# Side-chain changes in a minibinder against a sliding clamp protein

The site on this target, a sliding clamp C-terminal domain-containing protein, posed a mixed chemical problem: a binder had to cover a hydrophobic patch of strand residues while accommodating the lysines and exposed backbone of the surrounding loops. All structures and binding changes here came from computational modelling, not measurement.

Target sequence: MKISEETRSILKNFATINSGIKVGAGNQLQTISNMKNILATANVPETFSQEFSIYNLVEFLGAVSLLDNPDFNFNDNSLSISDTDTSMTYFYASEGMVTSPDKMITMPDAEIKIDLSSTLLNELQKAASVLGVNDLQLVSDGTNIKLVVTDKKNTTSNTFSRIVGEGNGVSFTMNFKIENLKILDGNYEVFVSSKGISNFKNKDVDLEYFIALEPDSKYNV

Starting binder: MKKKPLLVDVEDVVFAREDDDGNGDVFLEDGKIVKMPPIPEEEYDKMTKEELQEKLKEQIEEGKKEQ

In silico complex, binder last:
């Protein structure tokens, strides 16, 4: 079978969430961080004929990149990967060596919905890097919703903010760590629940993430 | 008391969060949310993997009763 560049990009992103992956039969890819605070799921164009596990996904993708548009053939214990002149044998990991999601997450009702464009996502990440800060806050005074890049524990922190929506009359501060925004570059609808879960749905790719809020988040009703 | 609970193979837990001090929540497959206090470092360091998993299961069962 062939594995598309879109699917390889998703796998490369998932490698930032967990170093390994368990792939089930079918067209779904899933991963969960070892801390269980980041879960990702995607539906891809390929249909995998069997279950297999990869222990070091970065290494695997790096090895695949050595070949030109390779074919993938799934054997009992190994993957045969080949192009015209080059071949590679890559052995599966034992299933128990890789953490994977085995249960569906139940998303609580979300009180907050915003759009997060690729442009805004890149600006927020650049601002965090330039200012040397690690917090991303979704805040409202009841009138406006803003995304704020700051150091939330430093009262004199430099900040970067953008208005992203109209408020709902409720004041809130929903805290993320920038390092936990391990999402593929793109355009998202973002749903945030006061119960402590967020859901990032990609608008162009059948791909979504669940990211835990920091426990010091507040929703003042 | 900065030791984090290890979420090793606790079957009811589907999602979790934790702060830098080890305070957090676990999200269960039935939709319940259980608060998880940190395990003191000295207690954590004395536990086997099995003892830690049992401690975490006890905390979850106790939290379920409070809902």
């Amino acid at each position: 079978m062939k594995i598309s560049e879109e699917t390889r990009s998703i796998l490369k992103n998932f490698a930032t969430i967990n170093s390994g992956i368990k792939v089930g039969a079918g067209n779904q890819l899933q991963t969960i961080s070892n801390m269980k605070n980041i879960l990702a799921t995607a539906n891809v164009p390929e249909t995998f004929s069997q279950e297999f596990s990869i222990y070091n996904l970065v290494e695997f993708l790096g090895a695949v990149s050595l070949l030109d548009n390779p074919d993938f053939n799934f054997n009992d214990n190994s993957l045969s990967i080949s192009d015209t002149d080059t071949s590679m044998t890559y052995f599966y990991a034992s299933e128990g060596m890789v953490t994977s999601p085995d249960k569906m997450i139940t998303m609580p009702d979300a009180e907050i919905k915003i759009d997060l464009s690729s442009t805004l996502l890149n600006e927020l990440q650049k601002a965090a890097s330039v200012l040397g800060v690690n917090d991303l806050q979704l805040v409202s005074d009841g009138t406006n919703i803003k995304l704020v890049v700051t150091d939330k524990k430093n009262t004199t922190s430099n900040t970067f903010s953008r208005i992203v929506g109209e408020g709902n009359g409720v004041s809130f501060t929903m805290n993320f760590k920038i390092e936990n925004l391990k999402i593929l570059d793109g355009n998202y609808e973002v749903f945030v629940s006061s119960k402590g879960i967020s859901n990032f749905k990609n608008k162009d790719v059948d791909l979504e993430y669940f990211i835990a809020l920091e426990p010091d988040s507040k929703y003042n009703v | 008391m900065k030791k984090k609970p290890l979420l090793v193979d606790v079957e009811d837990v589907v999602f979790a969060r934790e702060d830098d001090d080890g305070n957090g929540d676990v999200f269960l497959e039935d939709g319940k949310i259980v608060k998880m206090p940190p395990i003191p470092e000295e207690e954590y360091d004395k536990m086997t993997k099995e003892e830690l998993q049992e401690k975490l299961k006890e905390q979850i069962e106790e939290g379920k009763k409070e809902q």

In the starting model, the binder's first strand placed F15 against target K36, N37, I38, L39, I105, I197, F210, I211 and A212, with binder F27 alongside on target G196 and I197. Each candidate was made from the best design so far, the incumbent, and compared with it. Residues belong to the binder unless marked as the target's.

## E18S and D21E

Together, E18S and D21E were predicted to improve binding, and both were carried forward. In the first strand, S18 grazed target M35, E214 and P215 as the glutamate had, while the longer loop residue E21 just reached target K153. R17 gained packing against target G196 and a hydrogen bond to the backbone of target E214. Removing a negative charge near that glutamate may have helped, but neither change was tested alone.

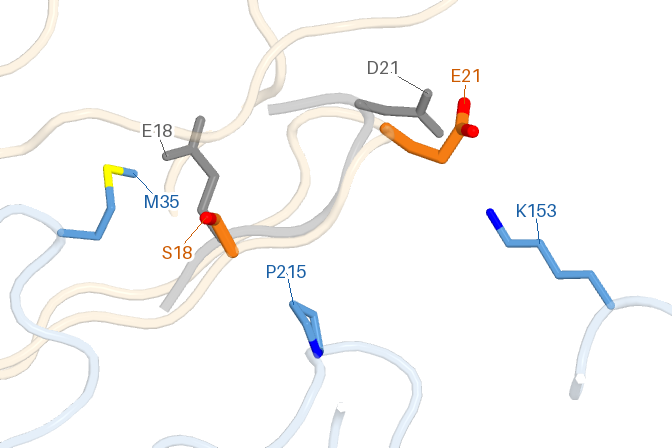
E18S and D21E near target M35, K153 and P215, with old side chains gray, new ones orange and target residues blue. Here and below, any dashes link polar atoms that lie close in one sampled model; a bond that most other predictions lack is treated as absent in the text.

## R17F and E29P

The calculation strongly disfavored R17F with E29P. In the incumbent, R17 lay against target G196 and P215, and loop residue E29 formed a salt bridge with target K103. The candidate could not be placed reliably. Phenylalanine lacks arginine's hydrogen-bonding groups and proline cannot form a salt bridge, so either change could have been responsible.

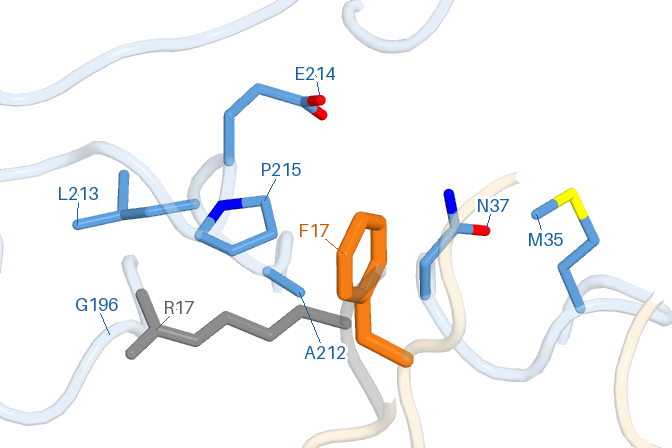
R17F with target G196, E214, P215 and nearby residues.

## F15I and R17L

F15I combined with R17L was expected to reduce affinity sharply. No dependable binding arrangement emerged. The smaller, branched isoleucine probably filled the hydrophobic patch less well than the F15 ring, while leucine could not reproduce the R17 hydrogen bond to target E214. Their effects could not be separated.

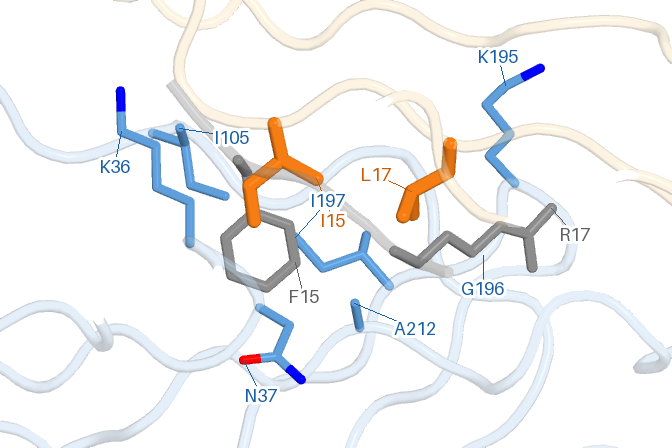
F15I and R17L among target residues including K36, I105, G196 and I197.

## V10W and V13I

Predicted binding was reduced by the loop changes V10W and V13I. W10 only brushed target K36, as valine had, and I13 kept the backbone hydrogen bond to that lysine. The extra bulk bought no new interaction, but the contacts did not explain the decline.

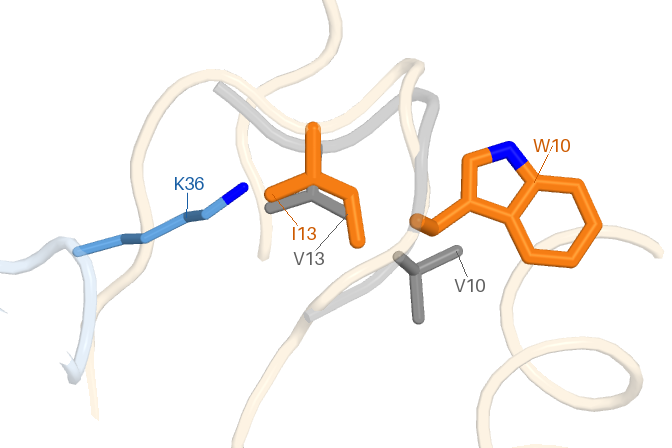
V10W and V13I beside target K36.

## K32T

K32T left predicted binding essentially unchanged. Neither lysine nor threonine at this third-strand position engaged the target consistently, which fitted the neutral result. The incumbent kept K32.

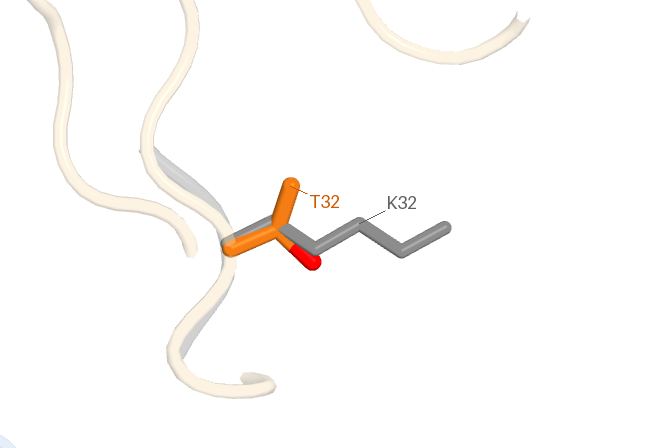
K32T, with no target residue close enough to draw.

## F27L

On its own, F27L was predicted to impair binding severely. The second-strand phenylalanine had covered target G196 and I197, and with leucine the model found no trustworthy placement. Glycine leaves its backbone accessible to a flat ring, so shape and reach probably mattered here beyond hydrophobicity.

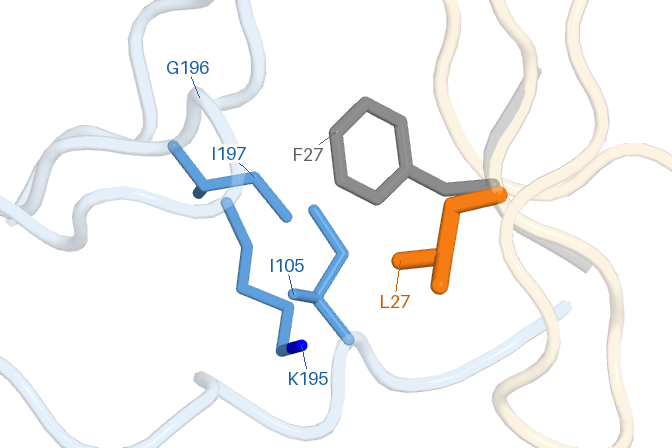
F27L near target I105, K195, G196 and I197.

## S18M and I33V

S18M with I33V was disfavored by the calculation. M18 retained only a glancing contact with target P215, and the shorter V33 in the third strand no longer rested on target K195. F15 lost its packing with target L39, and R17 lost both its packing with target G196 and its hydrogen bond to target E214. A new backbone hydrogen bond from V8 to target K36 apparently did not compensate.

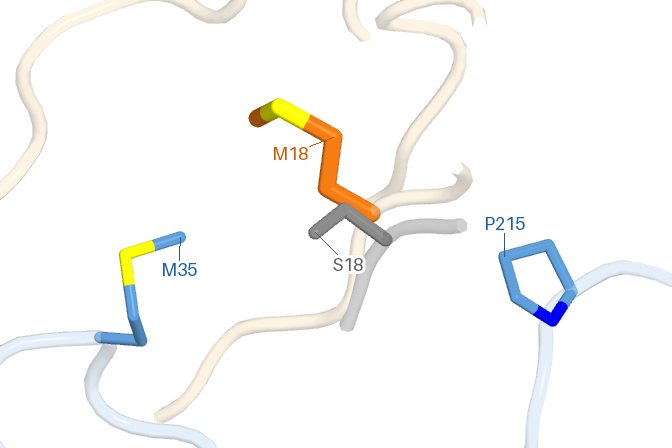
S18M beside target M35 and P215.

## D9A and V13W

The loop pair D9A and V13W was expected to reduce affinity. Position 9 had no stable contact before or after. Whereas V13 had hydrogen-bonded to target K36 through its backbone, W13 spread across target I32, L39, S100, P101, K103, M104 and I105, and the binder shifted. V8, V10 and R17 gained interactions, but E11 lost its backbone hydrogen bond to target K103, and V14 its packing on target K103 and I105. Accommodating the large ring may have cost more than it returned.

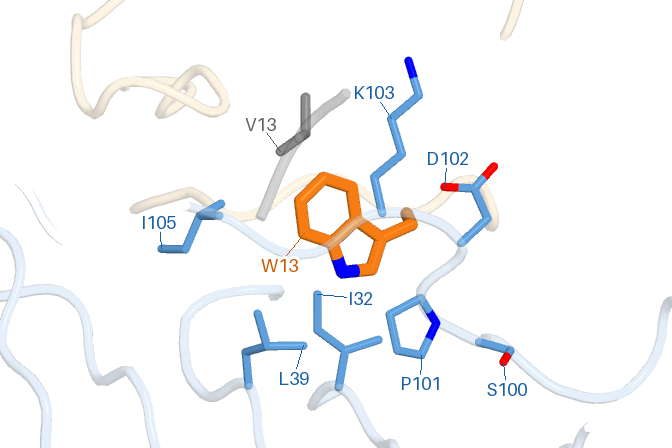
V13W near target I32, L39, P101, K103 and I105, with the old binder laid onto the new pose.

## P40L

The calculation favored P40L, which joined the incumbent. Neither residue at this loop position made lasting contact with the target. Elsewhere, D9 gained a salt bridge with target K36, while V13 lost its backbone hydrogen bond to it. Replacing a rigid proline may have let the binder adjust, although the contacts offered no direct explanation.

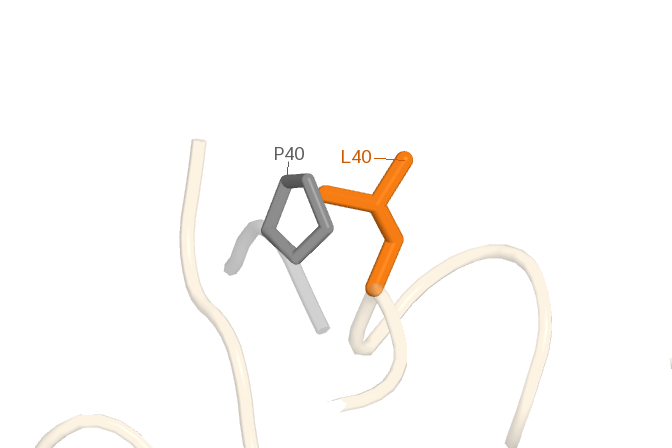
P40L, with no target residue within drawing range.

## S18F and L40P

S18F, paired with the reversion L40P, was predicted to impair binding. Like methionine earlier, F18 skimmed target P215 but lost the light contacts with target M35 and E214. Position 40 remained off the interface. Because the reversion undid a favored change, the decline could not be assigned to phenylalanine.

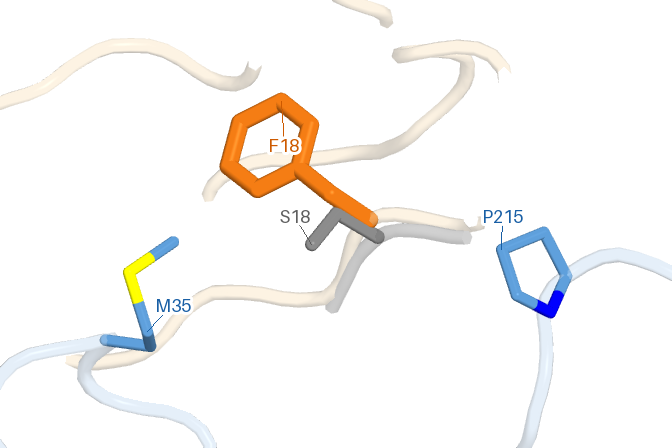
S18F beside target M35 and P215.

## M36R

Predicted binding was improved by M36R, and this candidate became the incumbent. The third-strand position had no persistent target contact with either side chain, so the contacts left the gain unexplained. An indirect effect of the added positive charge was one possibility.

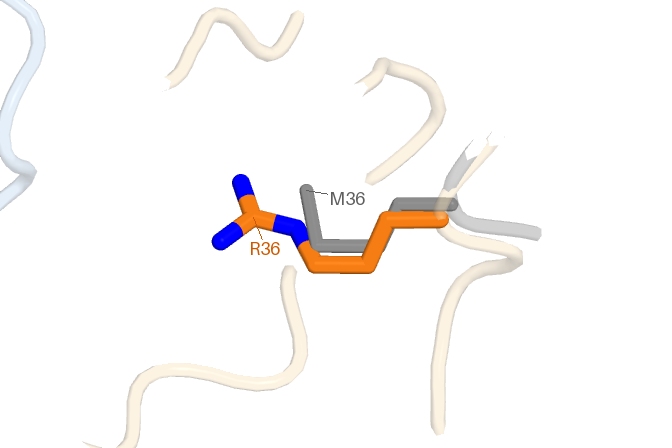
M36R, with no target residue near enough to show.

## V13E and R17W

V13E with R17W was expected to reduce affinity greatly. In the incumbent's model, V13 again showed its backbone hydrogen bond to target K36, and R17 lay against target G196 and P215. The candidate had no reliable bound structure. A carboxylate near the hydrophobic patch, or a rigid indole replacing flexible arginine, could each have disturbed the fit.

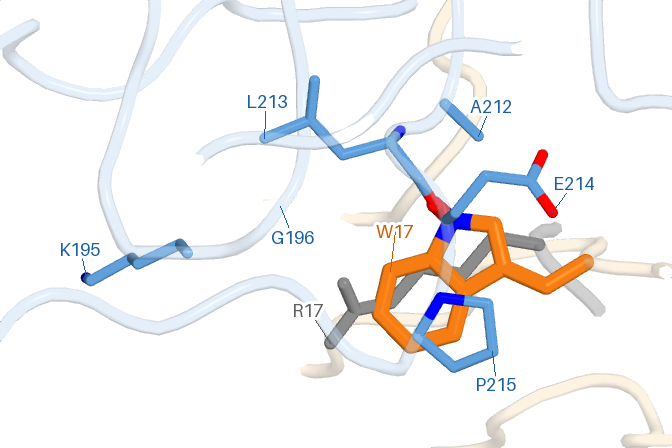
R17W with target G196, E214, P215 and their neighbors.

## N23D

N23D was heavily disfavored by the calculation. N23, in the second strand, had made only marginal contact with target P215, yet the similarly sized aspartate left the binder's placement uncertain. That contact did not explain so large an effect; the new charge or the loss of an amide hydrogen-bond donor may have mattered.

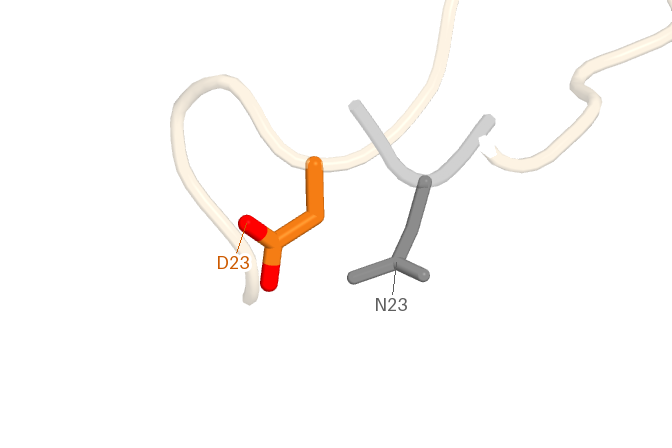
N23D laid onto the earlier design's pose, with no target residue close enough to draw.

## V14E

V14E was predicted to impair binding. The first-strand valine had packed against target K103, whereas glutamate only grazed target I32, K36, M104 and I105. D20 gained a salt bridge with target K177, but F15 lost packing with target L39, as did R17 with target G196. Position 14 seemed to need nonpolar contact with the lysine more than an opposite charge.

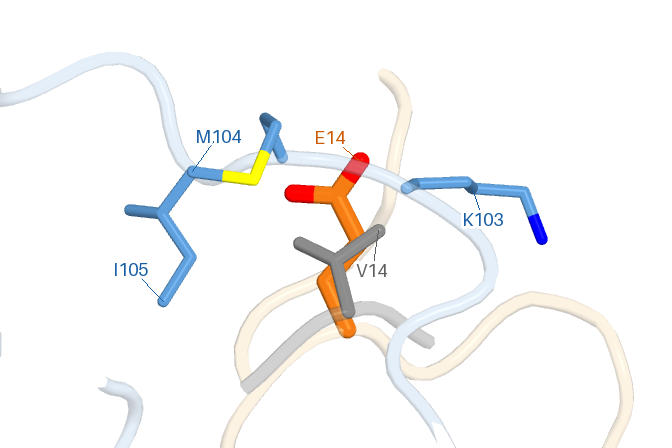
V14E near target K103, M104 and I105.

## F15A and A16W

With F15A and A16W, predicted binding was drastically reduced. The model gave no credible complex. Alanine removed the ring that had covered the hydrophobic patch, and tryptophan may have crowded the backbone-to-backbone hydrogen bond between position 16 and target K36. Neither effect was isolated.

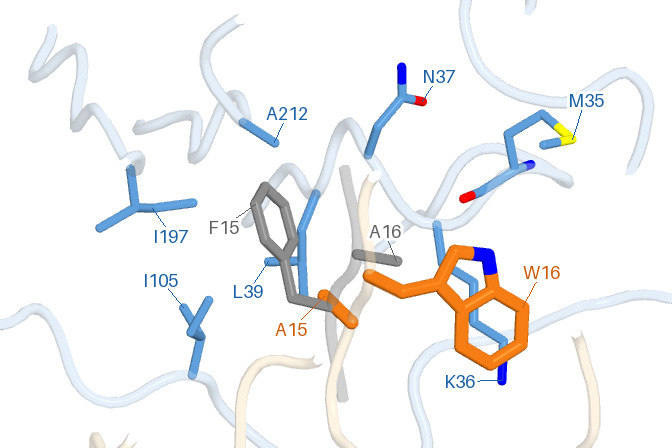
F15A and A16W among target residues including K36, L39, I105 and I197.

## V13P

The calculation strongly disfavored V13P. Valine's backbone had hydrogen-bonded to target K36, and the candidate could not be positioned with confidence. Proline lacks a backbone NH and restricts chain geometry, so it may have broken that bond or distorted the loop leading into the first strand.

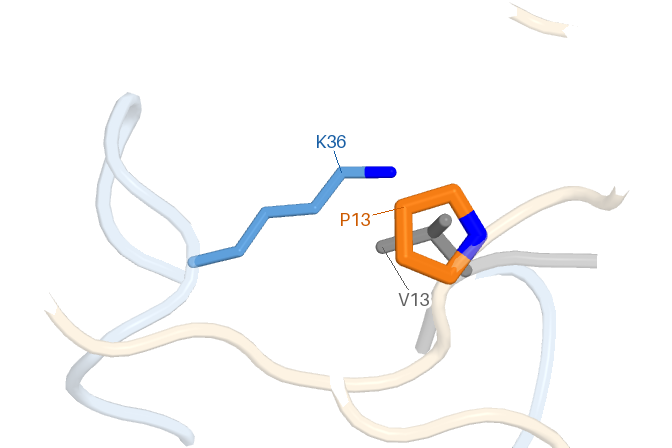
V13P beside target K36.

## E18S, D21E, M36R and P40L combined

The best design carried E18S, D21E, M36R and P40L. It was predicted to bind far better than the starting binder, with a confidently modelled interface.

Final binder: MKKKPLLVDVEDVVFARSDDEGNGDVFLEDGKIVKRPPILEEEYDKMTKEELQEKLKEQIEEGKKEQ

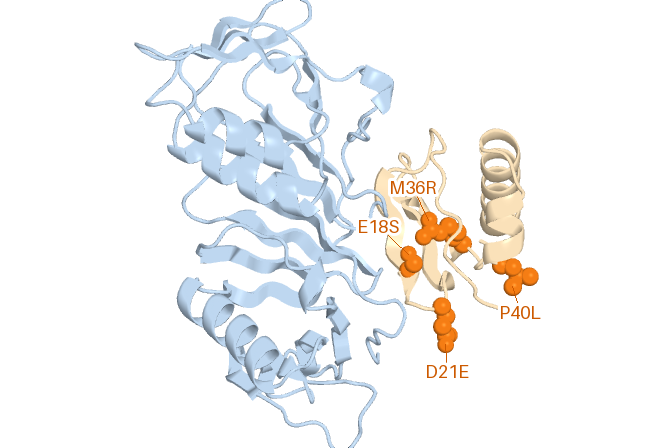
The final complex, with the target pale blue, the binder pale orange and the side chains of E18S, D21E, M36R and P40L as orange spheres.

## What the target wanted from a binder

The predictions favored an aromatic center, with F15 on the hydrophobic patch and F27 over target G196 and I197. Around it, they favored valines at 13 and 14, backbone hydrogen bonds from V13 and a small A16 to target K36, and a long, flexible R17 along target G196 and P215. At the rim of the best design, acidic D9 paired with target K36, and E11 and E29 with target K103, while L7, D19 and I33 rested on target M35, P215 and K195, respectively.

Leucine at 27, proline at 13 and negative charge at 14 or 23 were each disfavored alone. Replacing F15 or R17, or placing bulky hydrophobic residues at 13 or 18, was also disfavored, though tested only in pairs of changes. Overall, the predictions favored keeping the central side chains intact and making changes at the edge of the interface or beyond it.